The target is peroxiredoxin-2: MASGNAHIGKPAPDFKATAVVDGAFKEVKLSDYKGKYVVLFFYPLDFTFVCPTEIIAFSNRAEDFRKLGCEVLGVSVDSQFTHLAWINTPRKEGGLGPLNIPLLADVTRRLSEDYGVLKTDEGIAYSLSRWLEAWQ

The starting antibody Fv, numbered sequentially along each chain: VH: EVQLQQSGTVLARPGASVKMSCEASGYTEMLGSNHWVKQRPGQGLEWIGAIIPYQGYISYIQKFKGKAKLTAVTSTTSVYMELSSLTNEDSAVYYCTLQDYNSGSQYWGQGTLVTVSA VL: EIVLTQSPVTLSVTPGDSVSLSCRASRDIAALFHWFQQTSHESPRLLIKYVTILESGIPSRFSGSGSGTDFTLSINSVETEDFGMYFCQQANMTHSTFGGGTKLEIK

Backbone model:
């Protein structure tokens, strides 16, 4: 069971993961978001939806979230290699296209487990959002 | 060690169909994509399409839409390509490949030779 | 369609020489870019994945670099087993393409 006690005003469980950011691999840590709110949007797997509407909706609204001091991060158990392939697949072909939010690679399942969204029998995340306050 | 074993040489007449197979061994991951590549004698490599069996995702380059059909029976361990309405232009070696998204590695089968002639 | 243009078409060298093979894309591409070797009558073998990452089991004399439209495969001190064809690939999931190849041959 993950330690998914993410309430406003409480420290969130820390994390470090490789992410795809603007088409490149970058290490991302919770401490990178000090003083901001963070939405962790978990989803089961890359390429599981022909039209990945929810992820794209978050991406389209990314600047609106930033104006409110909030960063949105997508998370699945897929590696950075799958994420990169999906972002470079056109939306009309079942891809994501370019995104305005990072996609984190939770290959170890640690992040999904810590936030209480891991389906332990399948080793993939539930499709859920977690609203966090990253250090205040 | 991951190995891809492809089905044997095919001799076919024009207008026929051929279905070839690709079996992975030493690969147990659910998450990978299978790609197919054509190579005519003395020529370069031509990408045909891809299938991600677990996700049910299939794509083809435009030239091969309606010509090639990719299927999988179970997981990423066994995949198939069917070529229809064969012509002399379809005589080539056809490679299957496996993109392993955990490592980023690509594995290539030994190729299936297809010869179309009367 | 993204066209990959490899140069030179043929490169004749003596074992021990260091060489660079070029692959130029018709437009900017992401890091979904790979290099392959194909020796006579064998299937292609992955050498470099995602522009710069050396595939497991490939000698460290091979390296990759580049970004955008210009990519380079370097071989430091060519060995006799290195002679053959080299292909670059942009590995888009829907319309992947390969370069026309560079033949590395003994002088």
């Amino acid at each position: 069971m993950a330690s998914g006690n993410a309430h406003i005003g409480k420290p969130a469980p820390d994390f470090k993961a490789t992410a795809v950011v603007d088409g490149a691999f970058k290490e991302v840590k919770l401490s990178d978001y000090k003083g901001k709110y963070v939405v962790l949007f978990f989803y089961p797997l890359d390429f599981t939806f022909v039209c990945p509407t929810e992820i794209i909706a978050f991406s389209n609204r990314a600047e609106d979230f930033r104006k409110l001091g909030c960063e949105v991060l997508g998370v699945s158990v897929d590696s950075q290699f799958t994420h990169l392939a999906w972002i470079n697949t056109p939306r009309k072909e079942g891809g994501l296209g370019p995104l305005n939010i990072p996609l984190l690679a939770d290959v170890t399942r640690r992040l999904s487990e810590d936030y209480g969204v891991l389906k332990t029998d399948e080793g993939i995340a539930y499709s859920l959002s977690r609203w966090l306050e990253a250090w205040q | 060690e991951v190995q891809l074993q492809q089905s044997g040489t095919v001799l076919a007449r024009p207008g026929a169909s051929v279905k070839m197979s690709c079996e992975a061994s030493g690969y147990t991951e659910m998450l990978g994509s299978n790609h197919w590549v054509k190579q005519r004698p003395g020529q370069g490599l031509e990408w045909i399409g891809a299938i991600i069996p677990y996700q049910g995702y299939i794509s083809y380059i435009q030239k091969f839409k309606g010509k090639a059909k990719l299927t999988a029976v179970t997981s990423t361990t066994s995949v198939y390509m069917e070529l229809s309405s064969l012509t002399n232009e379809d005589s080539a070696v056809y490679y299957c490949t496996l993109q392993d998204y955990n490592s980023g590695s690509q594995y290539w089968g030994q190729g299936t030779l297809v010869t179309v002639s009367a | 369609e993204i066209v990959l243009t490899q140069s030179p078409v043929t490169l004749s060298v003596t074992p021990g020489d260091s060489v660079s093979l070029s692959c130029r894309a018709s437009r900017d591409i992401a890091a979904l870019f790979h290099w392959f070797q194909q020796t006579s009558h064998e299937s292609p073998r992955l050498l470099i994945k995602y522009v710069t990452i050396l595939e497991s089991g490939i000698p460290s004399r091979f390296s990759g670099s580049g970004s955008g439209t210009d990519f380079t495969l370097s071989i430091n001190s060519v060995e006799t087993e290195d002679f053959g064809m080299y292909f670059c690939q942009q590995a888009n999931m829907t319309h992947s393409t390969f370069g026309g190849g560079t033949k590395l041959e003994i002088k």

All structures and effects described here were predicted by computation and judged at the binding interface, not measured.

The first mutant was heavy I52M + G104R. Ile52, in CDR-H2, rested against the target's Phe47, while Gly104, in CDR-H3, grazed its Phe81. Our calculations indicated that the pair strongly disfavored complex formation. No reliable pose emerged, though arginine may be hard to fit where there had been no side chain.

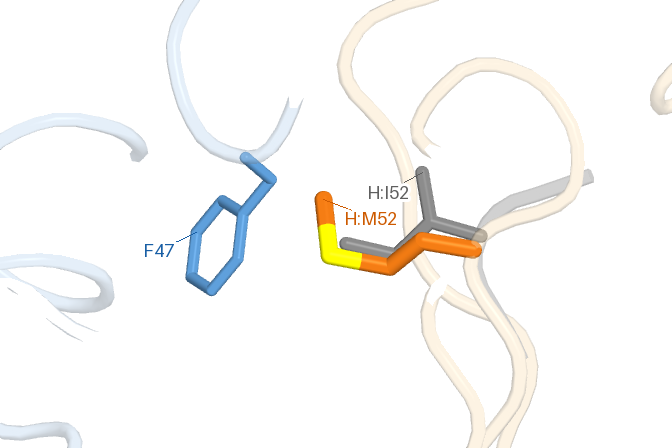
Heavy I52M overlaid on the earlier pose near Phe47, with the old side chain gray, the new one orange and target residues blue. Each close-up shows one of several predicted models, with close polar atoms joined by dashes; the text follows the consensus of the predictions, so the two can differ.

Next came heavy Y57T + light A31I + light N92T. Tyr57 lay against the target's Phe47 and Gly94 and hydrogen-bonded to its Glu93 backbone. Ala31 just reached the target's Leu84, and Asn92 bonded to its Asn88 backbone. From the models, this mutant was thought better able to bind, and it became the best design so far. The pose shifted. Neither threonine made steady contact, but Ile31 packed on the target's Phe25 and Leu84, and light Tyr50 also reached Phe25. Heavy Leu31 gained Phe47 and heavy Tyr101 gained a backbone hydrogen bond to Thr82, while heavy Ile52, Tyr54 and Gln55 lost contacts. Better coverage of the hydrophobic patch around Phe25 may have outweighed those losses, though no edit was isolated.

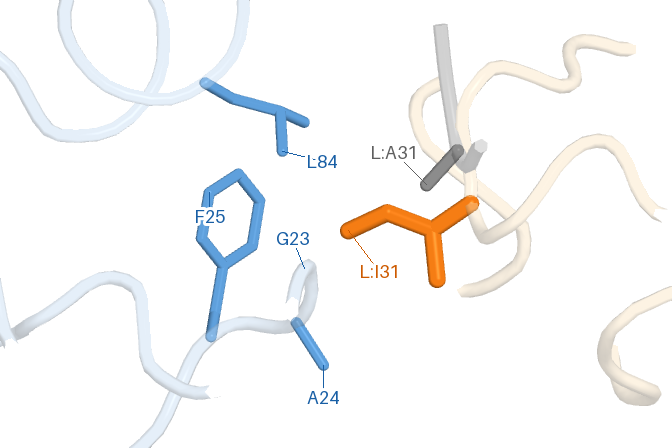
Light A31I beside the target's Gly23, Ala24, Phe25 and Leu84.

Heavy Q55L + heavy S103T + light M93P followed. Gln55 and Ser103 brushed the target's Phe47 and Phe81, respectively, and Met93 packed on its Phe47 and Ala85. One would expect this mutant to bind about as tightly as the best design so far, which was retained. Leu55 settled on Phe47 and Gly94, Thr103 stayed peripheral, and heavy Thr57 gained a bond to the Glu93 backbone. Pro93 kept only Ala85, so one contact with Phe47 may have been traded for another.

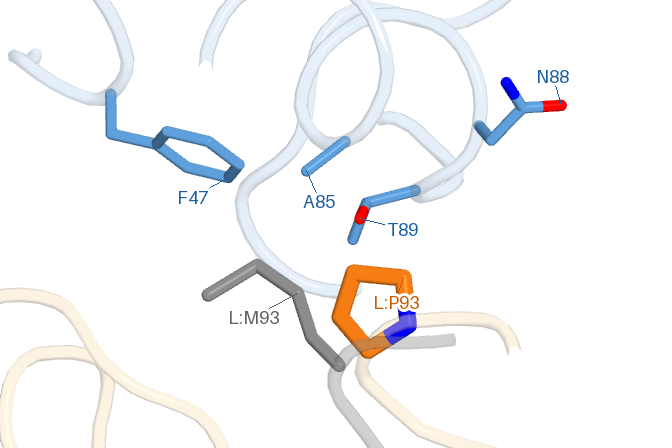
Light M93P with the target's Phe47, Ala85, Asn88 and Thr89.

In heavy N102S + light L32Q + light T94R, the original Asn102 skimmed the target's Ser79 and Phe81, Leu32 sat on its Leu84 and Asn88, and Thr94 grazed its Glu93. The combination seemed to diminish predicted affinity and was dropped. Arg94 formed a salt bridge with Glu93 and the Ser102 backbone bonded to Ser79, but Gln32 lost Asn88. An exposed salt bridge often yields little, and perhaps could not offset a polar amide against Leu84.

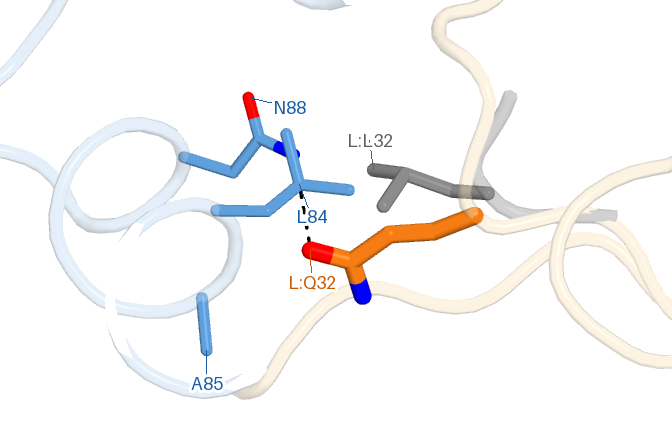
Light L32Q against the target's Leu84, Ala85 and Asn88.

Heavy Q55F + G104P changed two residues that only skirted the target, at Phe47 and Phe81, respectively. The calculations weighed heavily against this complex and gave no dependable pose. Proline could have distorted CDR-H3, or phenylalanine could have been too bulky.

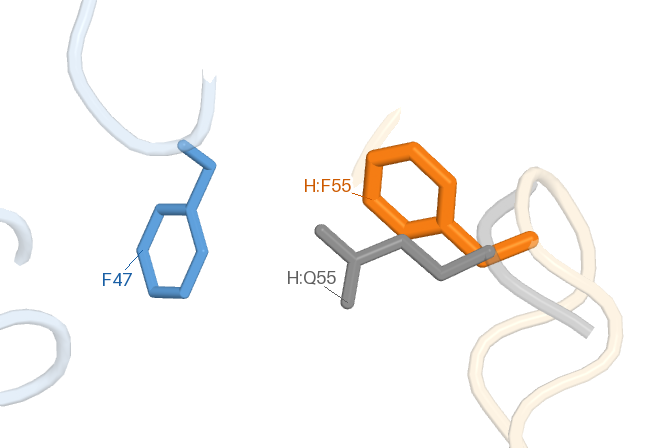
Heavy Q55F superimposed on the earlier pose beside the target's Phe47.

Heavy Y101M + light Y50M replaced two tyrosines. Tyr101 packed on the target's Phe81, Thr82 and Ala85 while its backbone bonded to Ser79 and Thr82. Tyr50 covered the target's Phe25, Phe81 and Leu84. This mutant was predicted to be far less able to bind and had no convincing pose. Flexible methionines may be poor substitutes for two rings lying around Phe81.

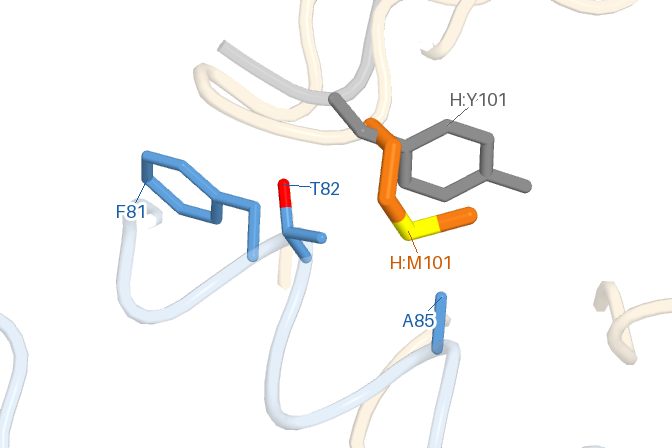
Heavy Y101M laid onto the earlier pose by the target's Phe81, Thr82 and Ala85.

Heavy N102P + heavy G104E + light L32I altered two CDR-H3 residues at the edge of the target's Phe81 and the leucine on its Leu84 and Asn88. Much weaker binding would be expected, and the model found no trustworthy pose. A constrained loop, a charge near Phe81 or altered branching at light 32 could each have contributed.

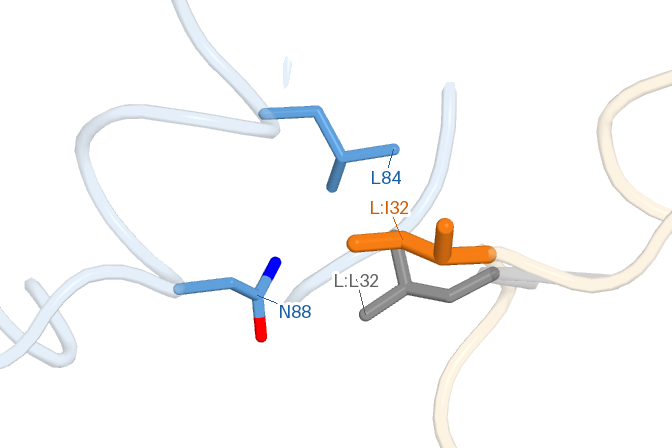
Light L32I overlaid on the earlier pose at the target's Leu84 and Asn88.

The next mutant was heavy Y101W + heavy S103I + light I31L. Tyr101 and, marginally, Ser103 met the target helix bearing Phe81, while Ile31 spanned its Phe25 and Leu84. These edits seemed to cut predicted affinity sharply, leaving the pose uncertain. All three new residues were hydrophobic, which suggests that shape mattered as well.

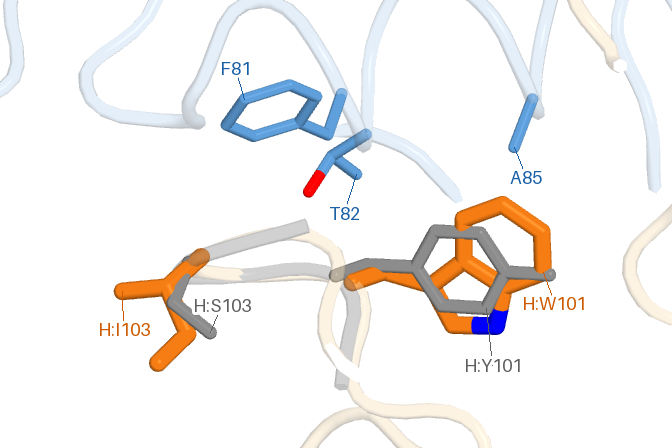
Heavy Y101W + S103I near the target's Phe81, Thr82 and Ala85.

Heavy Q55L + S103T then returned with light Met93 intact. Gln55 and Ser103 had only glancing contacts with the target's Phe47 and Phe81. Our calculations indicated that the pair favored complex formation, making it the best design so far. Leu55 again packed on Phe47 and Gly94, and heavy Thr57 bonded to the Glu93 backbone. Since Thr103 remained marginal, a nonpolar leucine against the aromatic ring is the likelier, though unisolated, explanation. The comparison also implies that light M93P had cancelled this gain earlier.

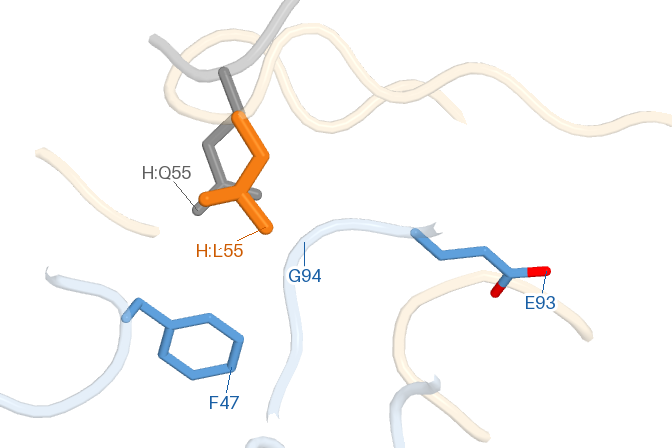
Heavy Q55L with the target's Phe47, Glu93 and Gly94.

Heavy T57Y + light I31A + light T94V combined two reversions with removal of a hydroxyl. By now both threonines packed on and hydrogen-bonded to the target's Glu93, and Ile31 covered its Ala24, Phe25 and Leu84. The modelled mutant was thought far less able to bind and lacked a credible pose. Alanine would cover less of that patch, and valine cannot make threonine's side-chain hydrogen bond, so two footholds may have weakened together.

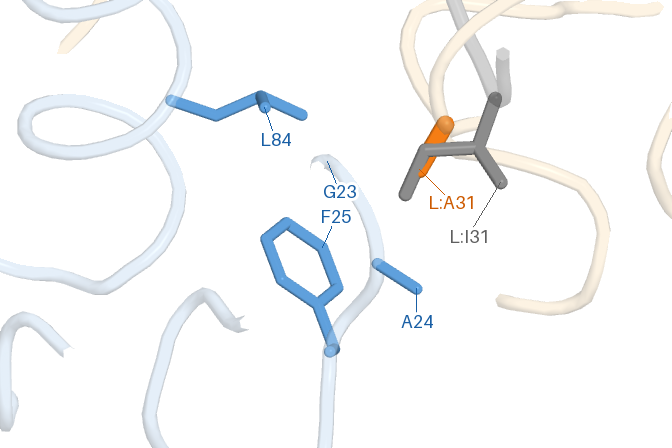
Light I31A beside the target's Gly23, Ala24, Phe25 and Leu84.

In heavy E29G + M30T + Y101L, the first two positions had no steady target contact, whereas Tyr101 packed on the target's Thr82 and Ala85 and bonded through its backbone to Ser79 and Thr82. One would expect about the same affinity as for the best design so far, which stood. Gly29 and Thr30 also made no steady contact, and Leu101 preserved all those interactions. Apparently the ring was dispensable here, provided the backbone stayed in place.

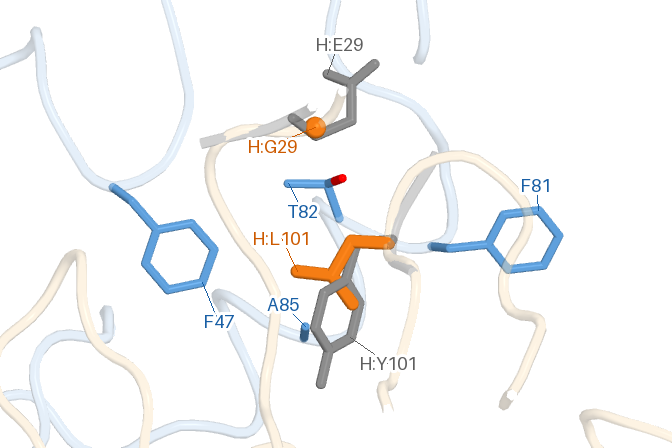
Heavy Y101L + E29G with the target's Phe47, Phe81, Thr82 and Ala85.

Heavy L55V + light T92S shortened two side chains. Leu55 lay on the target's Phe47 and Gly94, while Thr92 made no lasting contact. Predicted affinity fell steeply. Val55 only brushed Phe47 and Glu93, and Ser92 stayed clear of the target. Valine was probably too short to pack there, although an indirect effect of Ser92 cannot be excluded.

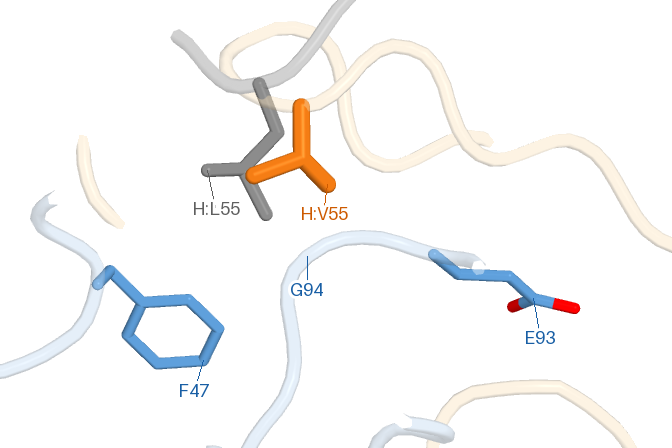
Heavy L55V near the target's Phe47, Glu93 and Gly94.

Heavy Y54F + N102S involved two fringe residues, Tyr54 by the target's Phe47 and Asn102 by its Ser79 and Phe81. The calculations found the pair roughly neutral toward complex formation, and it was not kept. Phe54 picked up the target's Thr48, and Ser102 remained marginal. This tolerance suggests that the light-chain edits caused the earlier loss involving N102S.

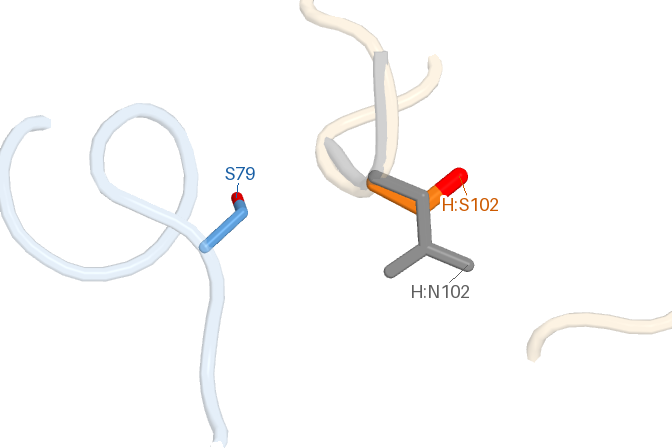
Heavy N102S next to the target's Ser79.

Heavy N102D + light L32R placed charges at that same fringe position and at the leucine contacting the target's Leu84 and Asn88. The mutant was predicted to be much less able to bind, with no settled pose. Arginine plausibly suited Leu84 poorly, but the aspartate may have shared the blame.

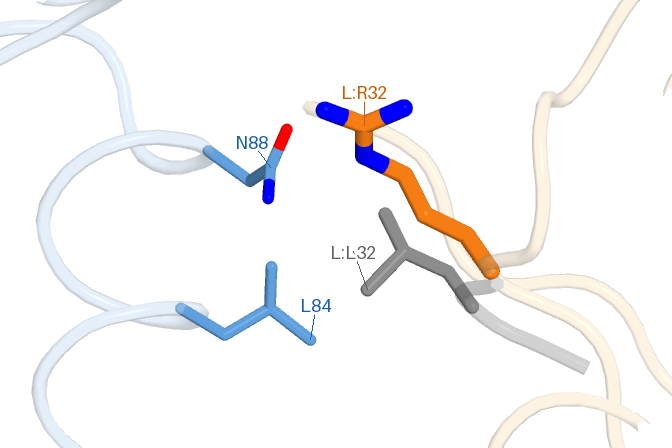
Light L32R superimposed on the earlier pose by the target's Leu84 and Asn88.

Heavy Y101M + heavy G104L + light T92N changed the tyrosine on the target's Thr82 and Ala85, the glycine near its Phe81, and a threonine without steady contact. One would expect far weaker binding, and no pose was reliable. As in the earlier Gly104 mutants, CDR-H3 may have needed glycine's small size or backbone freedom.

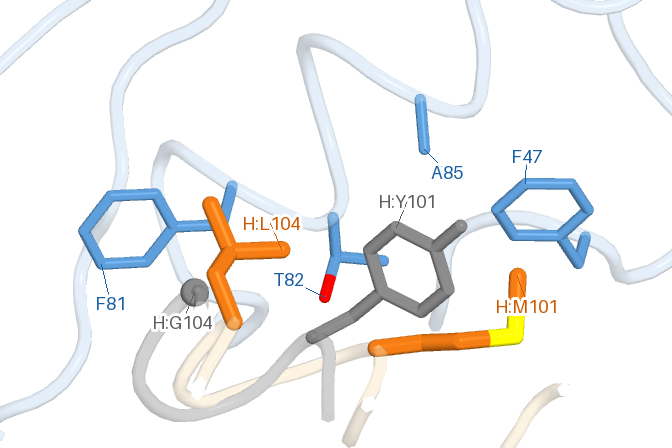
Heavy Y101M + G104L overlaid on the earlier pose with the target's Phe47, Phe81, Thr82 and Ala85.

Heavy L55Q + heavy G104M + light M93F replaced Leu55 and Met93, both packed on the target's Phe47, along with the glycine beside its Phe81. The edits seemed to diminish predicted affinity greatly, and the pose was again unresolved. Disturbing two Phe47 contacts and the glycine left several possible causes.

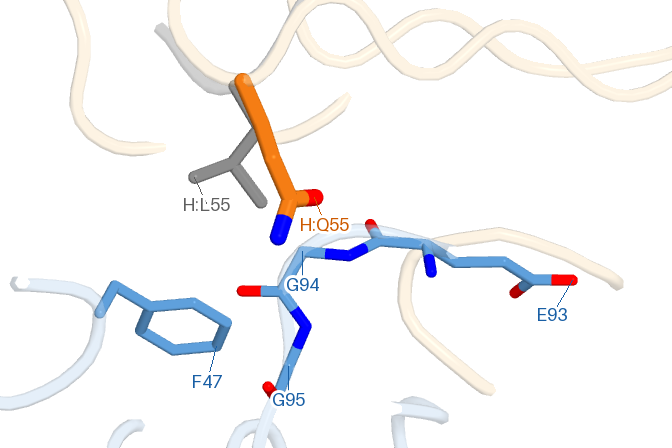
Heavy L55Q laid onto the earlier pose near the target's Phe47, Glu93, Gly94 and Gly95.

The best design overall carried heavy Q55L + Y57T + S103T and light A31I + N92T. It was predicted to bind far better than the starting Fv, with moderate confidence in the interface.

Its sequence: VH: EVQLQQSGTVLARPGASVKMSCEASGYTEMLGSNHWVKQRPGQGLEWIGAIIPYLGTISYIQKFKGKAKLTAVTSTTSVYMELSSLTNEDSAVYYCTLQDYNTGSQYWGQGTLVTVSA VL: EIVLTQSPVTLSVTPGDSVSLSCRASRDIAILFHWFQQTSHESPRLLIKYVTILESGIPSRFSGSGSGTDFTLSINSVETEDFGMYFCQQATMTHSTFGGGTKLEIK

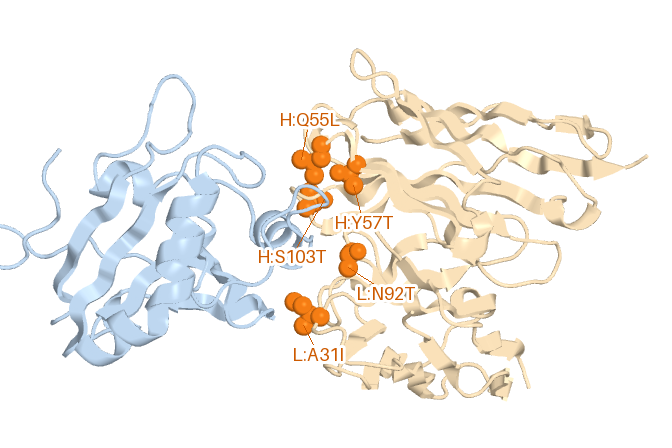
The final complex, with the target pale blue, the binder pale orange and side chains differing from the start as orange spheres.

The predictions favored closely fitted hydrophobic side chains on two target surfaces. The patch formed by Phe25, Phe81 and Leu84 was covered by light Ile31, Leu32, Tyr50 and Ile53, and Phe47 by heavy Leu31, heavy Leu55 and light Met93. Polar anchors completed the interface: heavy Thr57 and light Thr94 bonded to the target's Glu93, and the backbone of heavy 101, whether tyrosine or leucine, bonded to its Ser79 and Thr82.

The models argued against a shorter or more polar residue at heavy 55, proline at light 93, and replacing light Leu32 or heavy Gly104. Every Gly104 mutant fared far worse, though each carried other edits, and most of these preferences likewise rest on combined changes. Heavy 29, 30, 54 and 102 tolerated some substitution, but with no predicted gain.